Mutating a minibinder against ZapA

The target is cell division protein ZapA, from Bacteria candidate phyla.

Target sequence: MNEKKEIKEITLHVFGKDFFIQTDMDEDYTRSIAKHLSDEMKSIARNAGAEKYEKIAVIAAMNIIDKYFALEKQYKDMEERLSDILDKIK

Starting binder sequence: MNDDENDPPLIIEFDPDDSEKDVATKVAVLAGLMALAAKVSKRIRRILRKYYKYLKKFFKKLDNQ

Structure prediction before any mutation:
């Protein structure tokens, strides 16, 4: 078990609350994605008015997951085209 | 080599004392972070689908949708 594969416990600040997580990811990178999540929650709060934290968090997560599925489909389509090209080069 | 084939673990601790709101909040934060961190993976996709269904049910409880 070496430095990068070791699971670490860090505290992330997300939209005004702290969460205790375990990860083997780089701390600065992990904080940057927490910032992205916080920014999504801030946008939702501005548009939705004064809503409860848990509702804002759920909406943000669902929006991000929807975008993930859309990107995943685009990535798979691109991966299939690349695989076809590589087969022709053989 | 794909950059994302090795899915990094990202785990939030759930306590028996967590309220339903706390559980939903932790699931939302975890799912959002995983979706932002990972590019594409069958395993992560399955996890995110499960979390999405859970969050949707919880959202219905919070609101009259």
């Amino acid at each position: 078990m070496n430095e990068k594969k070791e699971i670490k416990e860090i505290t992330l600040h997300v939209f005004g609350k702290d969460f205790f997580i375990q990860t083997d990811m780089d701390e600065d990178y992990t904080r940057s994605i927490a910032k992205h999540l916080s920014d999504e929650m801030k946008s939702i709060a501005r548009n939705a008015g004064a809503e409860k934290y848990e509702k804002i968090a759920v909406i943000a997560a669902m929006n991000i997951i929807d975008k993930y599925f859309a990107l995943e489909k685009q990535y798979k389509d691109m991966e299939e085209r690349l695989s076809d090209i590589l087969d022709k080069i053989k | 080599m794909n950059d994302d084939e090795n899915d990094p673990p990202l785990i939030i601790e759930f306590d028996p004392d967590d309220s339903e709101k706390d559980v939903a909040t932790k699931v939302a934060v975890l799912a959002g972070l995983m979706a932002l961190a990972a590019k594409v993976s069958k395993r992560i996709r399955r996890i995110l689908r499960k979390y999405y269904k859970y969050l949707k049910k919880f959202f219905k409880k919070l609101d009259n949708q």

All structures and outcomes here are computed predictions, with nothing measured in a lab.

1. Q: The starting design is our first reference, and its loop residue K39 only grazes target Y68. Would a variant with K to P at position 39 outcompete it for the target? A: Yes, plausibly it would, by a large predicted margin. The backbone at P39 hydrogen bonds to target Y68, perhaps because proline stiffens the loop in a suitable shape. This variant becomes the reference.

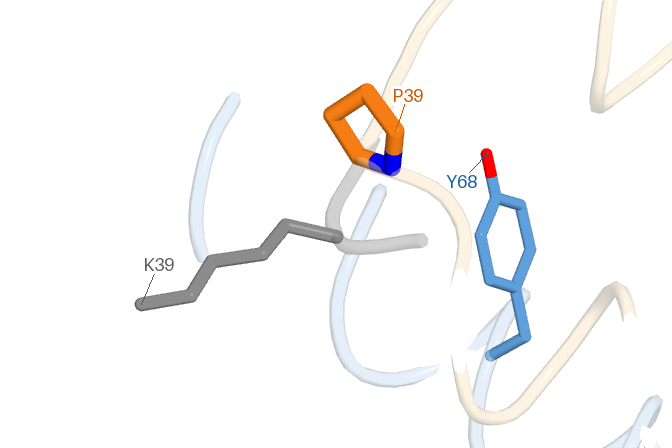
K to P at position 39 beside target Y68, with the old side chain gray, the new one orange and the target blue. These views use one predicted model apiece and draw its polar contacts as dashes; a bond that most other predictions lack is treated as absent in the text.

2. Q: Binder P9 makes a backbone hydrogen bond to target T23. Should P to D at position 9 be considered a gain-of-binding mutation? A: No, predicted binding is neutral. D9 keeps that bond and adds contacts with target I7 and D24, but repulsion from the negative D24 may cancel the benefit. The reference keeps P9.

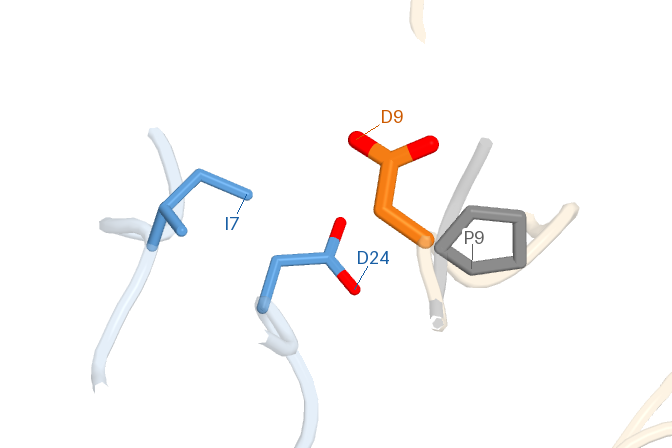
P to D at position 9, with target I7 and D24.

3. Q: Binder G32 lightly brushes target A61 and I64, while binder P39 and I44 both contact target Y68. Do G to F at position 32, P to F at position 39 and I to F at position 44 compromise binding? A: Yes, predicted binding suffers badly. The binder cannot be placed reliably, so there are no contacts to interpret. Crowding at position 32 or loss of the proline could be responsible. None is kept.

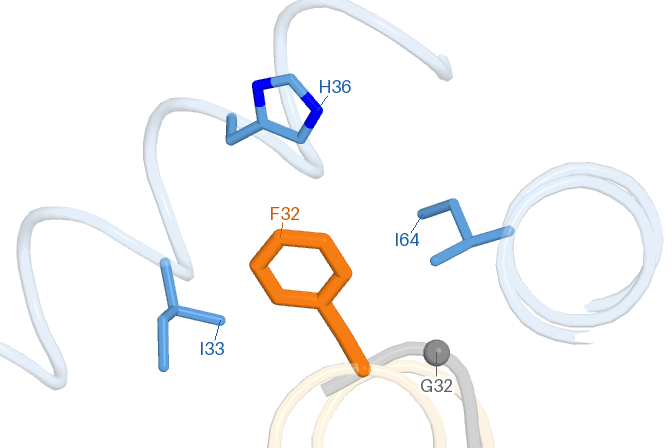
G to F at position 32, with target I33, H36 and I64.

4. Q: Binder L33 rests on target I33, A34 and L37, binder V40 meets target L71 and E72, and binder R49 skims target F69. Would a variant with L to M at position 33, V to F at position 40 and R to K at position 49 outcompete the reference? A: Yes, it is expected to. M33 trades target L37 for L12, F40 adds target Y68 and Y75, and K49 settles against target F69. The ring at position 40 plausibly buries more aromatic surface, though no mutation is tested alone. All three carry forward.

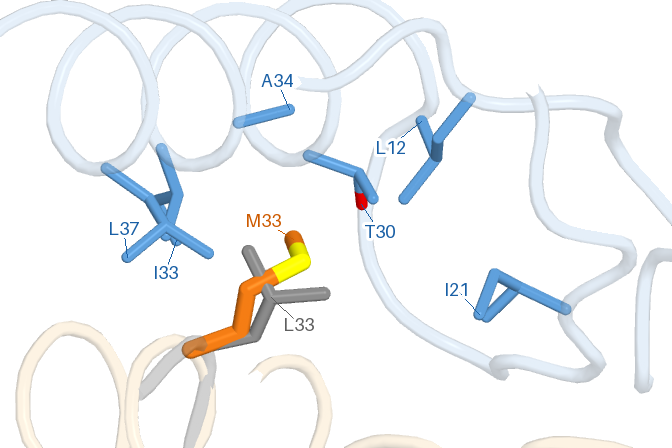
L to M at position 33, with target L12, I21, T30, I33, A34 and L37.

5. Q: Binder L10 touches target I21, and binder L48 lies against target I65, Y68 and F69. Binder Y52 contacts target M62 and I65 and hydrogen bonds to D66. Do L to Y at position 10, L to F at position 48 and Y to F at position 52 make a gain-of-binding variant? A: No, it is predicted to lose binding. Y10 gains a hydrogen bond to target T30 and F48 keeps the same partners, but F52 cannot bond to D66. The backbone bond from binder E13 to target F20 also goes. Lost bonds or added bulk may explain the drop, and the reference stands.

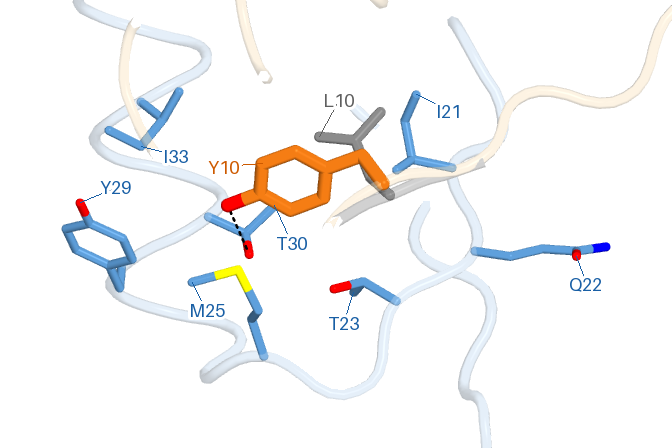
L to Y at position 10, with target residues including I21, T23, M25 and T30.

6. Q: Binder P9 contacts target T23 and M25, and binder Y52 bonds to target D66. Do P to N at position 9 and Y to W at position 52 compromise binding? A: No, modelled binding matches the reference. N9 adds hydrogen bonds to target D24, while W52 keeps its packing but loses the D66 bond. Either that bond is dispensable or the changes offset each other. Neither is kept.

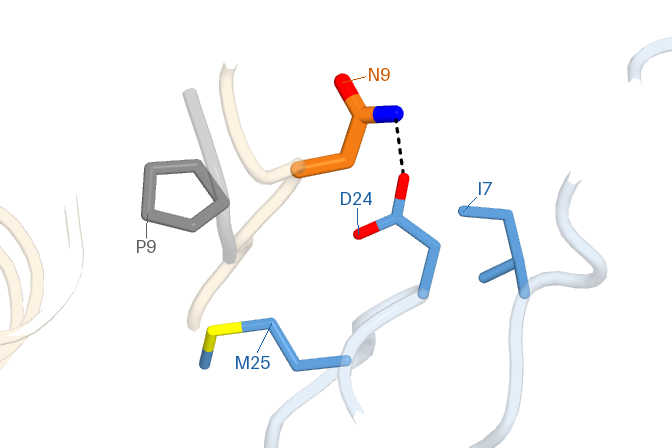
P to N at position 9, with target I7, D24 and M25.

7. Q: A35, in the binder's first helix, nestles among target I64, I65 and Y68. Would a variant with A to I at position 35 outcompete the reference? A: No, it is predicted to lose heavily. I35 has the same neighbours, but binder L36 leaves target I64, binder L48 leaves target F69, and P39 loses its bond to Y68. The larger, branched side chain probably wedges the surfaces apart. A35 stays.

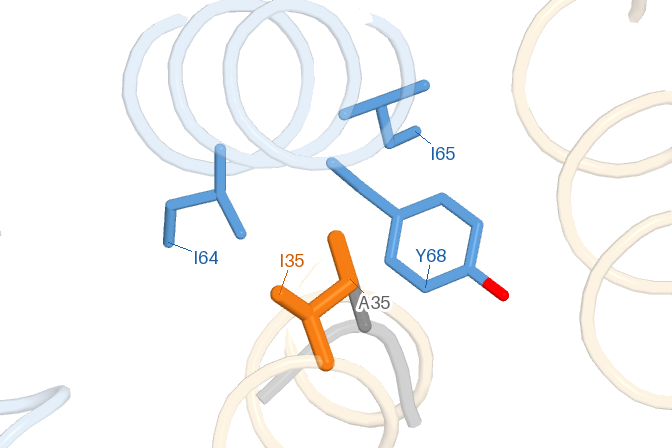
A to I at position 35, with target I64, I65 and Y68.

8. Q: I11, on the binder's strand, pairs its backbone with target Q22, and F59, in its second helix, touches target K55 and I59. Should I to E at position 11 with F to L at position 59 count as a gain-of-binding variant? A: Yes, it gains predicted binding. Both new residues keep the same partners, so the contacts do not explain why. Both mutations join the reference.

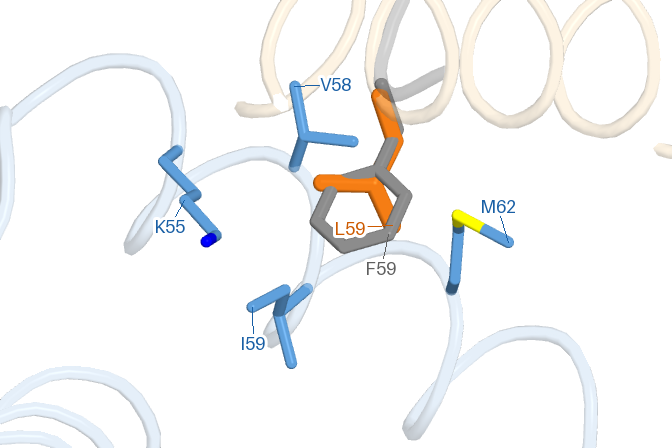
F to L at position 59, with target K55, V58, I59 and M62.

9. Q: Binder E11 now holds the backbone bond to target Q22. Does E to Q at position 11 compromise binding? A: No, computed binding is about the same. Q11 keeps the bond, although binder E13 loses its own to target F20. The negative charge at position 11 seems unnecessary, but the reference retains E11.

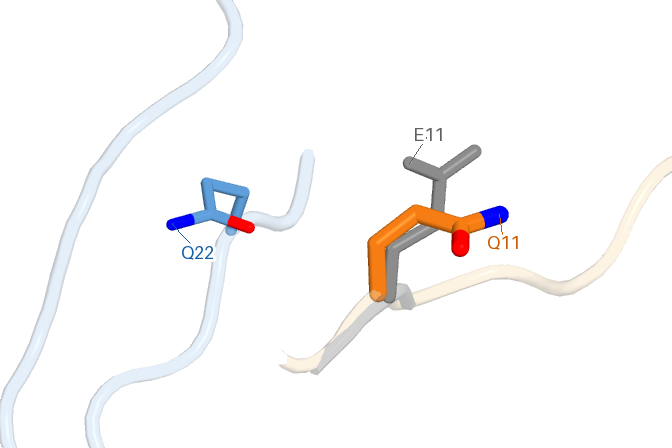
E to Q at position 11, with target Q22.

10. Q: T25, in the binder's first helix, leans on target F19 and Y53. Would a variant with T to S at position 25 outcompete the reference? A: Plausibly not; they look evenly matched in the prediction. S25 touches both rings too, suggesting that threonine's extra methyl group contributes little. T25 remains.

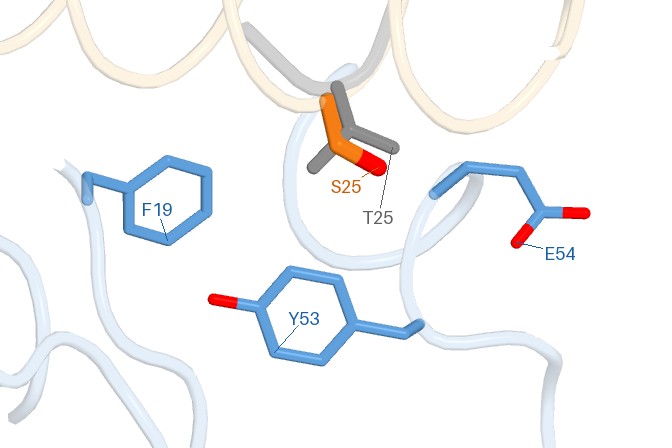
T to S at position 25, with target F19, Y53 and E54.

11. Q: Binder I12 sits against target F19 and I21, and binder E13 pairs its backbone with target F20. Do I to M at position 12 and E to D at position 13 bring a gain of binding? A: No, the predicted effect is neutral. M12 keeps the same hydrophobic partners, while D13 loses the F20 bond and only brushes target Q22. This end of the strand appears tolerant. The reference is unchanged.

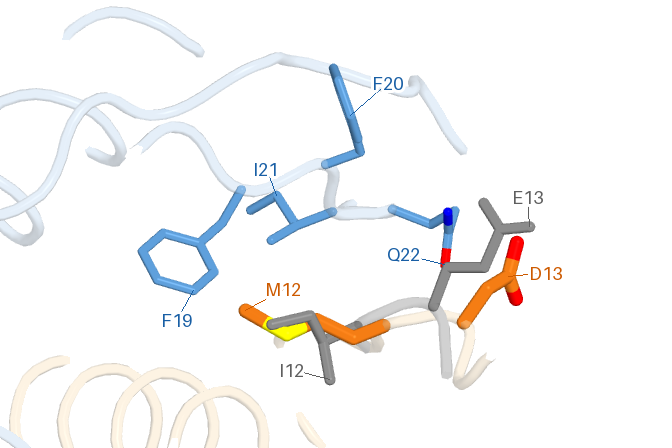
I to M at position 12 and E to D at position 13, with target F19, F20, I21 and Q22.

12. Q: Binder V29 touches target F19 and L37, binder M33 now meets target L12, I33, A34 and L37, and binder N64 has no lasting contact. Do V to I at position 29, M to L at position 33 and N to D at position 64 compromise binding? A: No, expected binding matches the reference. I29 adds target V14, L33 gives up target L12, and D64 stays unengaged. Similar hydrophobic side chains may be interchangeable here, or their effects may cancel. None carries forward.

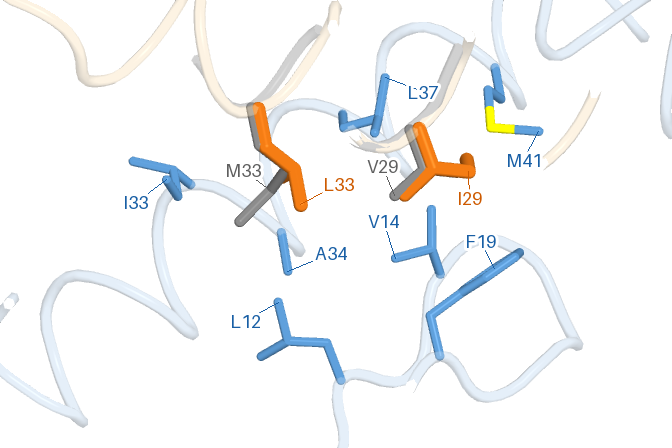
M to L at position 33 and V to I at position 29, with target residues including L12, V14, F19 and L37.

13. Q: Binder M33 occupies the hydrophobic patch formed by target L12, I33, A34 and L37. Would a variant with M to Y at position 33 outcompete the reference? A: No, it is expected to lose. Y33 reaches target M25 and hydrogen bonds to T30, but abandons A34 and L37. A rigid ring probably fits less well than a flexible chain, despite the new bond. M33 stays.

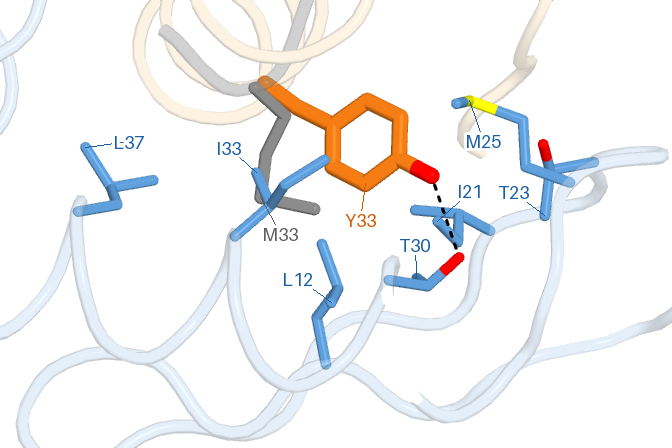
M to Y at position 33, with target residues including L12, M25, T30, I33 and L37.

14. Q: Binder T25 and V29 share target F19 and touch Y53 and L37 respectively, while binder F40 covers target Y68, L71, E72 and Y75. Do T to N at position 25, V to I at position 29 and F to L at position 40 make a gain-of-binding variant? A: No, modelled binding is neutral. N25 adds target E54 and I29 adds target V14, while binder I12 and K26 lose F19. L40 keeps the ring's partners, hinting that reach matters more than aromaticity. The reference holds.

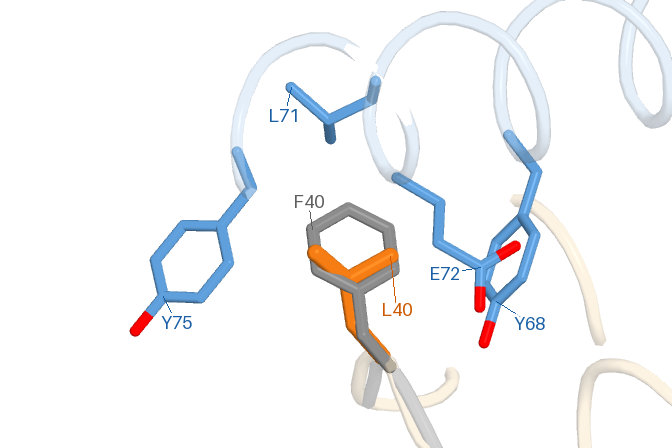
F to L at position 40, with target Y68, L71, E72 and Y75.

15. Q: Binder P9 contacts target T23 and M25, binder E11 pairs with target Q22, and binder Y54 has no consistent partner. Do P to F at position 9, E to S at position 11 and Y to F at position 54 compromise binding? A: No, predicted binding is level. F9 spreads over target I7, Q22, T23 and D24, S11 keeps the backbone bond, and F54 remains uninvolved. Binder L10 slips off target I21, possibly offsetting the added packing. None is adopted.

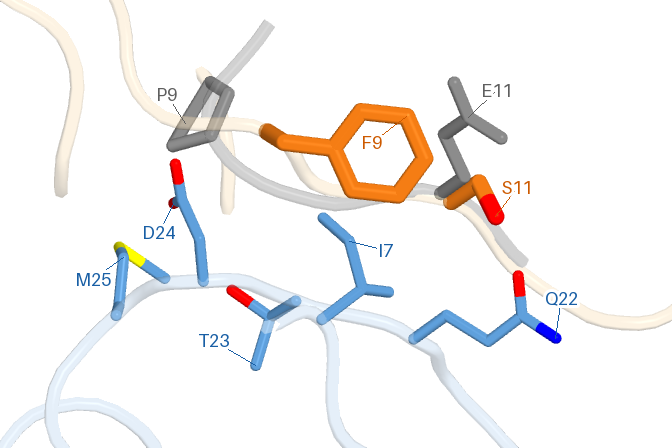
P to F at position 9 and E to S at position 11, with target I7, Q22, T23, D24 and M25.

16. Q: Binder G32 lies near target A61 and I64, binder A37 touches target M25, and binder L48 meets target I65, Y68 and F69. Would a variant with G to Y at position 32, A to F at position 37 and L to F at position 48 outcompete the reference? A: No, it is predicted to lose. Y32 contacts target H36, L37 and I64, F37 adds target Y29, and F48 keeps its neighbours. However, binder P9 and L10 lose their hold on target T23, M25 and I21, suggesting that the added bulk shifts the binder. The reference stands.

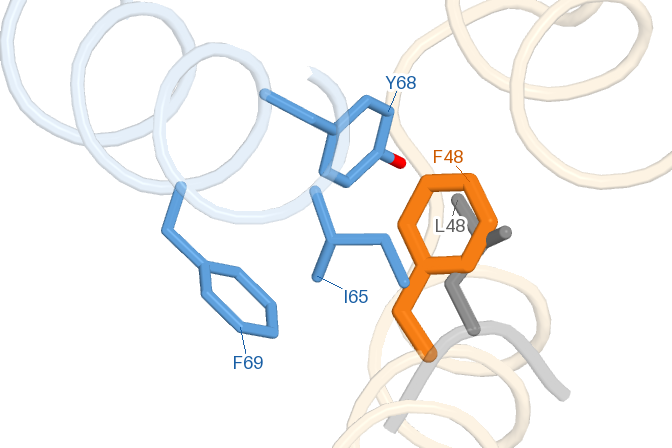
L to F at position 48, with target I65, Y68 and F69.

17. Q: Binder V29 rests on target F19 and L37, binder D63 forms a salt bridge with target K55, and binder Q65 grazes target K52. Do V to W at position 29, D to Q at position 63 and Q to W at position 65 make a gain-of-binding variant? A: No, predicted binding falls sharply. W29 adds target K17, D18 and Y53, but binder T25 loses F19, and neither Q63 nor W65 holds a contact. Crowding at position 29, the missing salt bridge or both may be responsible. None is kept.

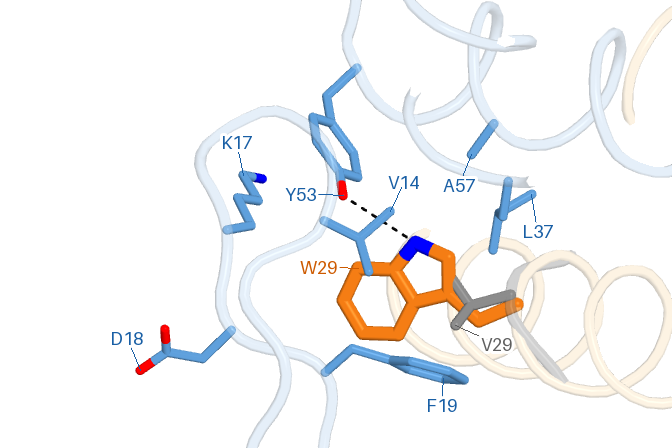
V to W at position 29, with target residues including K17, D18, F19, L37 and Y53.

The best design overall is the reference from step 8, predicted to bind far better than the start. It carries P39 from step 1, M33, F40 and K49 from step 4, and E11 and L59 from step 8.

Final binder sequence: MNDDENDPPLEIEFDPDDSEKDVATKVAVLAGMMALAAPFSKRIRRILKKYYKYLKKFLKKLDNQ

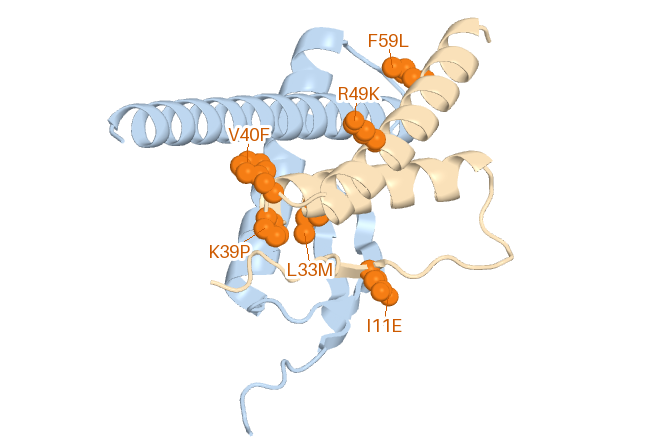
The final complex, with the target pale blue, the binder pale orange and the side chains that differ from the start as orange spheres.

So what does ZapA want from a binder? The predictions favor closely fitted hydrophobic packing. In the binder's first helix, that means valine or isoleucine at position 29, methionine or leucine at 33, and a small alanine at 35 against target I64, I65 and Y68. In the following loop, they favor proline at 39, the only gain traced to a single mutation, beside phenylalanine or leucine at 40.

In the best design's second helix, L48, Y52, L55 and L59 cover the target helix from K55 to F69, flanked by salt bridges from binder R45 to target E72 and binder D63 to target K55. The binder's strand pairs through its backbone with target Q22, and varied side chains appear tolerated at positions 9 and 11.

The main thing the predictions disfavor is extra bulk in the first helix. Isoleucine at 35 and tyrosine at 33 each weaken predicted binding on their own, and every combination with an aromatic ring at 29 or 32 fares worse, even when that ring makes new contacts.